# Side-chain swaps in a minibinder against a DUF503 protein

An arginine ends the chain of the DUF503 domain-containing protein from a Clostridiales bacterium, placing a positive charge beside a largely nonpolar patch of strands and loops. A 66-residue, three-helix minibinder is modeled against this site. All structures and binding outcomes here are computed, and none has been tested experimentally.

Target sequence: MMHLLVVTASLRAPWCTSLKDKRSVVKPLVQKIRQQFNVSANESGHQDSHTMMEITIAGLSFDTASGDSLNEALYGFIQRNTQAEIIAWDAEYR

Starting binder sequence: MSEAIKEMAREMEEFISELTDEDLELLEDVVEKELESYIKKGKTKDERYKILKMLLNIAKEKMKNQ

Backbone model:
Amino acid sequence: MMHLLVVTASLRAPWCTSLKDKRSVVKPLVQKIRQQFNVSANESGHQDSHTMMEITIAGLSFDTASGDSLNEALYGFIQRNTQAEIIAWDAEYR
Amino acid sequence: MSEAIKEMAREMEEFISELTDEDLELLEDVVEKELESYIKKGKTKDERYKILKMLLNIAKEKMKNQ
Repeated sequence: MMHLLVVTASLRAPWCTSLKDKRSVVKPLVQKIRQQFNVSANESGHQDSHTMMEITIAGLSFDTASGDSLNEALYGFIQRNTQAEIIAWDAEYR
Repeated sequence: MSEAIKEMAREMEEFISELTDEDLELLEDVVEKELESYIKKGKTKDERYKILKMLLNIAKEKMKNQ
């Protein structure tokens, strides 16, 4: 059965002191996610915060096992590819 | 058209009918990325590619009627 996996990831980069600093963290991360996975990935919240960011990631799965694998891979990839701390992870199947 | 293809099309239409406009835009974006990956790999005869093309067509029809 087909599902749309939608992940809303909230991250914190406490060393950022400006929106420019935060963009230098979030933009490369989003680009790496798009390069590594066949997913939609965009900054979707906390645009006015210097230290907080929200990224919405969407992926298509044709069964629960592949959707769960994608969710796990996204989490691990983000952890390895940014110094920002993951502070919330909401994964839903639509 | 075979019974299996008709059943798949019904499942796709049902899936898409339950999506919000925002989720439908996300779906279209991700399916286009998947299709581009198959094209780059030269796998346009793959069954999964054909399934993704069908899904994209159904999603675009839904968006056209909004």

Initially, binder D23 forms a salt bridge with that arginine, target R94. The binder's first helix covers target M2, H3 and L4, its second crosses the strands, and its third meets target M2, L60 and F62. Each variant is built from the current lead, the best design so far.

## F15L

F15L in the binder is expected to lower affinity for the target. In helix 1, F15 rests against target M2, H3 and L4. Leucine loses L4, probably because it has less reach than the ring. Elsewhere, binder E11 gains target M1 and binder I51 leaves target F62. The starting design is retained.

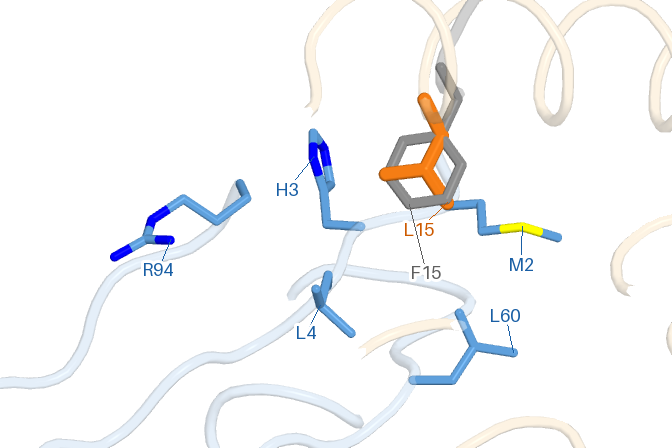
F15L near target M2, H3 and L4, with the old side chain gray, the new one orange and target residues blue. These views use one predicted model apiece and draw its polar contacts as dashes; the description keeps to bonds found in a majority of the models.

## F15W

Computed ranking places F15W above the current lead. Tryptophan keeps target M2, H3 and L4 and extends to R94, hydrogen-bonding to its backbone. The larger ring and its NH donor plausibly explain the gain, which comes despite binder I51 losing target F62. The swap is carried forward.

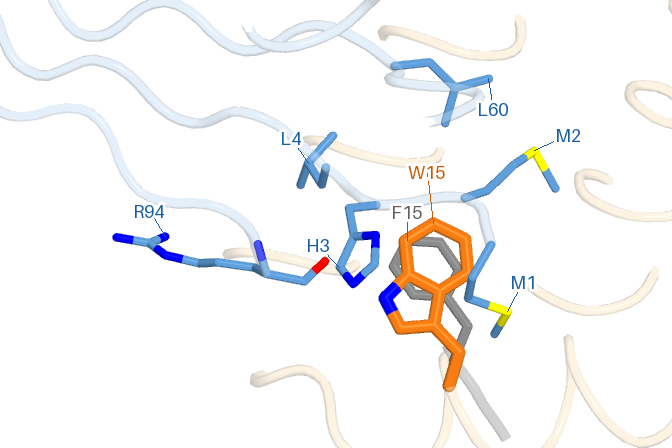
F15W beside target M2, H3, L4 and R94.

## V30S

With V30S, interaction with the target is predicted to be strongly disfavored. V30, in helix 2, sits against target S40, A58, G59 and L60, whereas the serine variant cannot be placed reliably. In this background, losing nonpolar bulk at the center of the interface may go uncompensated. The swap is dropped.

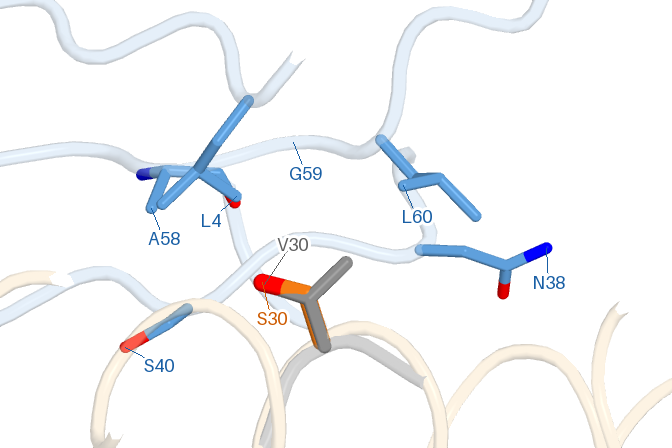
V30S laid onto the earlier pose, near target S40, A58, G59 and L60.

## W15V + V30K + R48K

W15V + V30K + R48K yields a binder predicted to grip far less firmly than the current lead, which stands. No dependable binding geometry emerges. The swaps remove the ring reaching target R94, put a long, charged side chain against target A58 through L60, and alter a helix 3 contact with target F62. Their individual costs cannot be separated.

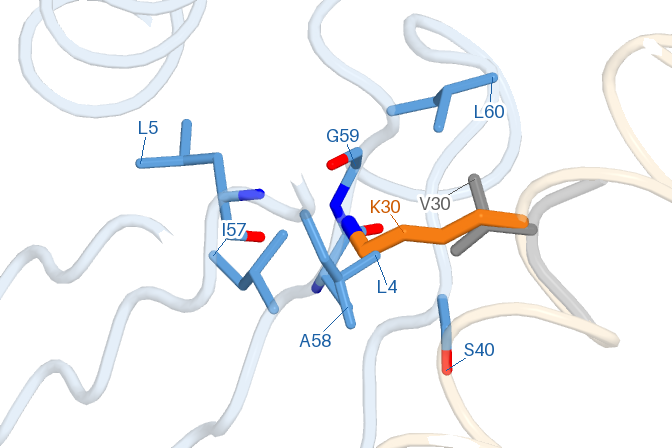
V30K laid onto the earlier pose, near target S40, A58, G59 and L60.

## L26M + E34M + R48K

The modeled complex suggests that L26M + E34M + R48K greatly loosens binding. The binder adopts another pose: position 26 moves from target A58 to M2, position 34 trades a hydrogen bond with target N38 for contact with E92, and position 48 leaves target F62 for V6, T8 and a salt bridge with D90. These new contacts do not reveal which swap causes the move. None is kept.

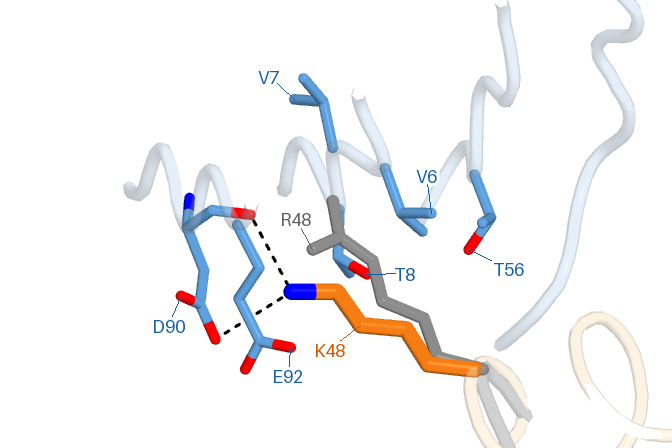
R48K near target V6, T8 and D90, with the old binder laid onto the new pose.

## L19S + V30L + L52F

L19S + V30L + L52F pushes predicted binding sharply downward, and the variant has no reliable placement. In the current lead, loop residue L19 touches target R94, V30 lies over target G59 and its neighbors, and L52 meets target F62. Lost packing at the first position or crowding at the others could be responsible. The variant is discarded.

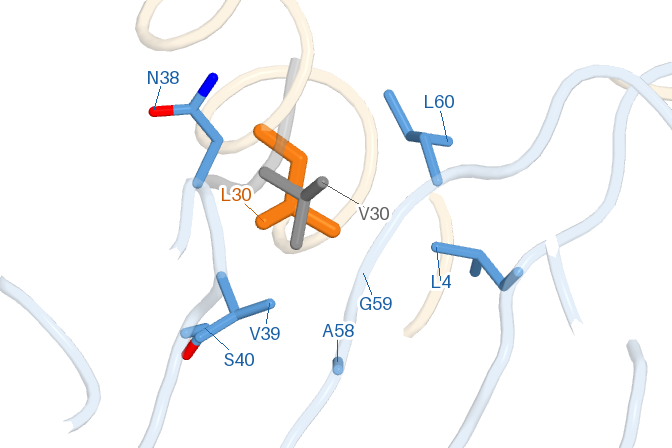
V30L among target S40, A58, G59 and L60.

## L26M + D29V + R48K

L26M + D29V + R48K is expected to raise affinity. Where binder L26 touches only target A58, the longer, flexible methionine also reaches V6 and S40. Binder V29 stays against target S40 without aspartate's hydrogen bond, and K48 preserves the contact with target F62. Target V39 also gains packing from binder V30 and a backbone hydrogen bond from binder K33. Broader coverage of the strands may explain the gain, although no swap is isolated. All three are carried forward.

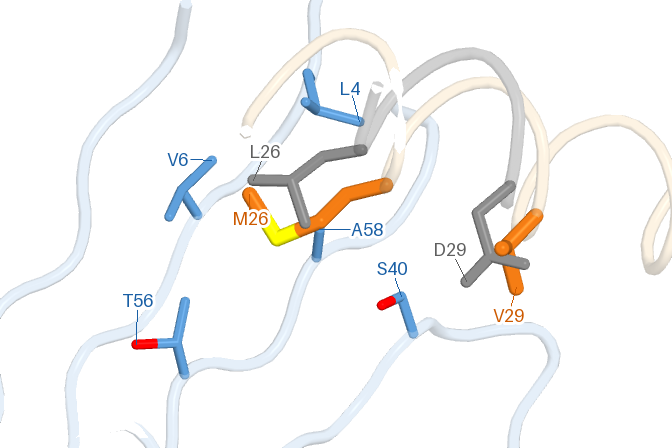
L26M and D29V facing target V6, S40 and A58.

## W15Q + D23W + L52V

Computed ranking puts W15Q + D23W + L52V far below the current lead, which is retained. How this variant would sit is unresolved. It gives up both the ring and the acid that engage target R94, and shortens a side chain touching target F62. Any of these changes could contribute.

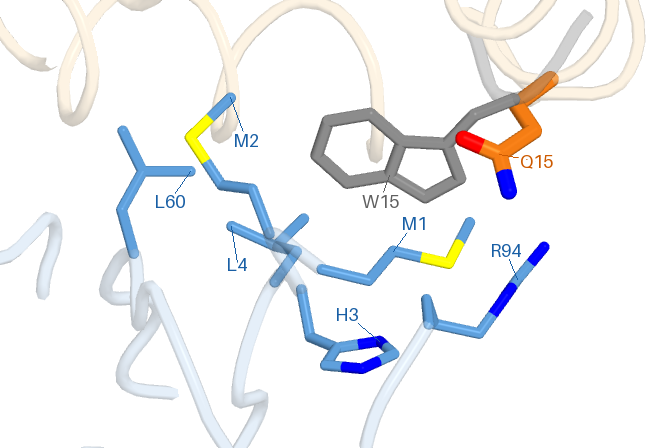
W15Q near target H3, L4 and R94.

## V30S + E34M + I51T

Under V30S + E34M + I51T, the modeled interaction is favored. Binder S30 keeps target G59 and exchanges valine's wider packing for hydrogen bonds to the backbones of target N38 and L60. Binder M34 loses glutamate's hydrogen bond to target N38 but lies across N38, L60 and F62. Binder T51 settles against target M2, which isoleucine only grazes.

V30S fares badly alone in an earlier background, as does a different combination containing E34M, so context matters. Methionine may supply nonpolar contact that serine surrenders. This variant becomes the current lead.

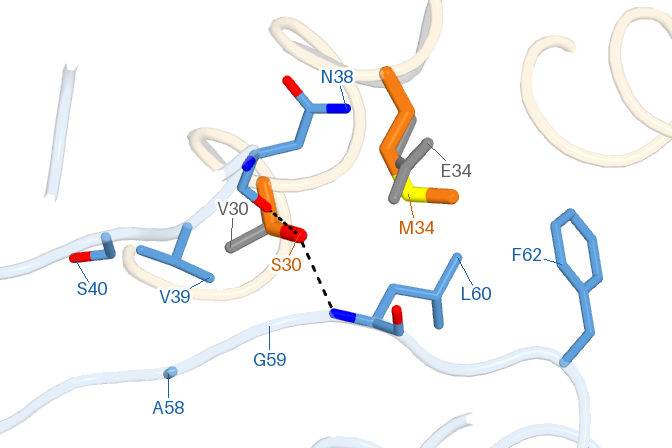
V30S and E34M beside target N38, G59, L60 and F62.

## E11K + S37T + I39E

E11K + S37T + I39E gives a binder predicted to hold about as firmly as the current lead. Binder T37 hydrogen-bonds to target N38, which serine scarcely reaches, while positions 11 and 39 make no lasting contact before or after. The added bond brings no evident net benefit, and the swaps are not adopted.

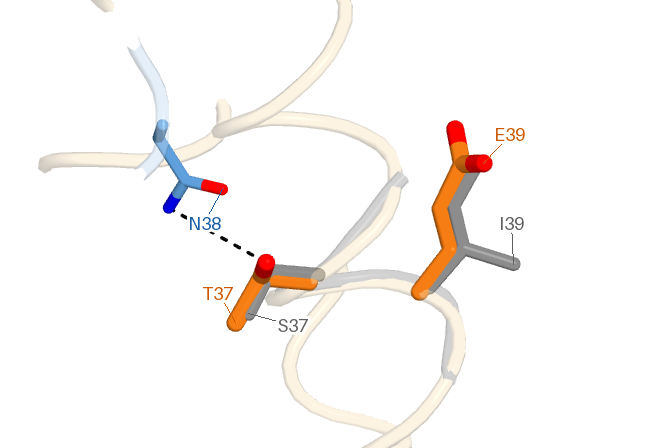
S37T and I39E, with target N38.

## E3K + E18G + D23E

Modeling suggests that E3K + E18G + D23E loosens binding considerably. The pose changes, and position 23 exchanges target L4 and the R94 salt bridge for target M2 and L60. Binder positions 3 and 18 stay out of steady contact. The longer acid may fit poorly, though glycine could also destabilize helix 1. The current lead stands.

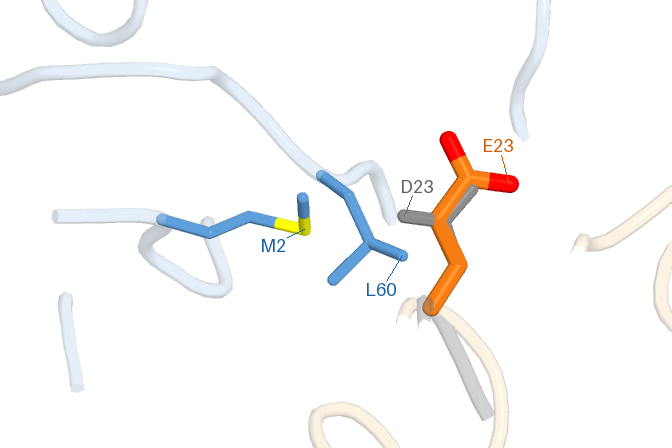
D23E near target M2 and L60, with the old binder laid onto the new pose.

## E28L

E28L moves predicted binding essentially nowhere. Neither side chain at this helix 2 position consistently touches the target, which probably explains the tolerance. Binder W15 picks up target M2 without apparent advantage, and the swap is not kept.

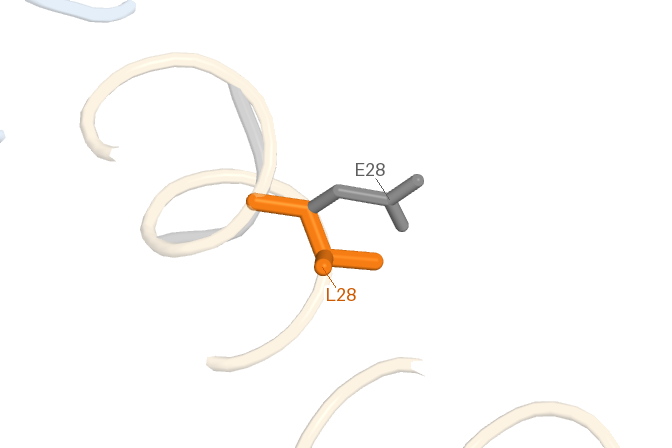
E28L, with no target residue close enough to be drawn.

## D23E + S30A + T51I

D23E + S30A + T51I is expected to lower affinity greatly. In an altered pose, binder E23 meets target M2 and L60, A30 meets target L4, and I51 meets target S44 and T56. The R94 salt bridge and serine's hydrogen bonds are gone. Both variants containing D23E shift pose, hinting that the acid's length matters, but neither isolates it. The swaps are dropped.

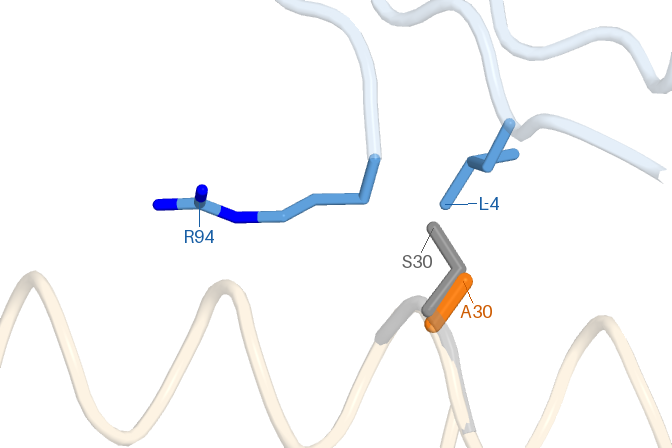
S30A near target L4 and R94, with the old binder laid onto the new pose.

## W15V

The computed comparison places W15V below the current lead. Tryptophan spans target H3, L4, L60 and R94 and bonds to the R94 backbone, whereas valine maintains no contact. As with leucine, a smaller side chain appears unable to cover this patch. W15 stays.

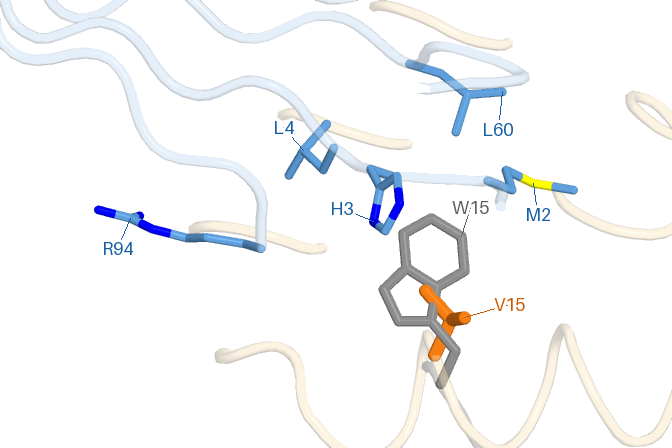
W15V near target H3, L4, L60 and R94.

## W15E + K33S + L52I

With W15E + K33S + L52I, interaction is predicted to be heavily disfavored, and no trustworthy arrangement is found. The swaps remove the tryptophan, shorten the lysine that bonds to the backbones of target R34 and V39, and reshape a contact with target F62. These changes may compound one another. The current lead is unchanged.

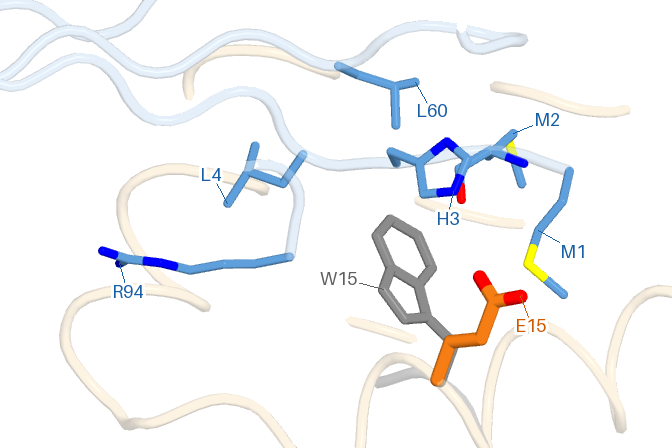
W15E laid onto the earlier pose, near target H3, L4, L60 and R94.

## E11K

E11K yields a binder expected to grip about as firmly as the current lead. Neither residue at this helix 1 position engages the target steadily, so reversing the charge seems to matter little. E11 is retained.

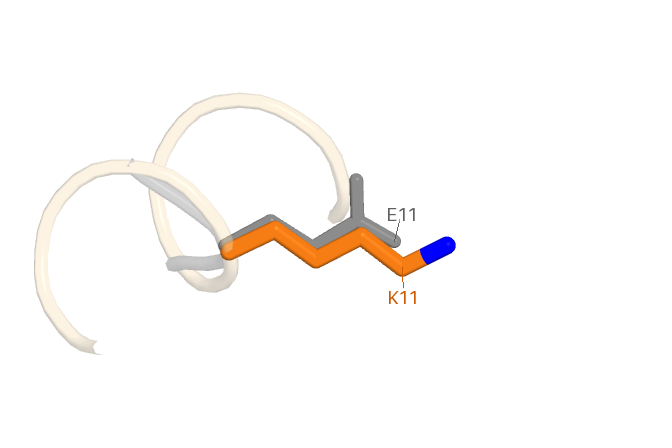
E11K, with no target residue near enough to appear.

## The final design and what the target favors

The best design combines F15W + L26M + D29V + V30S + E34M + R48K + I51T. It is predicted to bind far better than the starting design, with a confidently modeled interface.

Final binder sequence: MSEAIKEMAREMEEWISELTDEDLEMLEVSVEKMLESYIKKGKTKDEKYKTLKMLLNIAKEKMKNQ

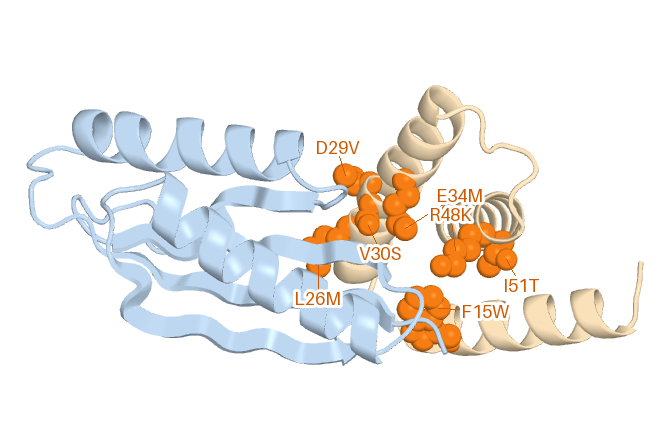
The final complex, with the target pale blue, the binder pale orange and side chains that differ from the start as orange spheres.

The predictions favor a large aromatic hydrogen-bond donor at binder position 15, the preference best supported by single swaps. Nearby, the favored designs retain L19 and the short acid D23 against target R94.

Along helix 2, they favor flexible nonpolar side chains at position 26, over target V6 and A58, and at 34, over target L60 and F62. Between them, a small hydroxyl side chain at 30 and lysine at 33 bond to the target backbone. In helix 3, K48, T51, L52 and L55 cover target M2, L60 and F62. These features are supported as a set, and serine at 30 is favored only alongside other swaps.

The predictions argue against shrinking position 15 and, less directly, against replacing D23 or L52 or placing leucine or lysine at 30. Swaps at positions 11 and 28, which lack steady target contact, offer no predicted gain.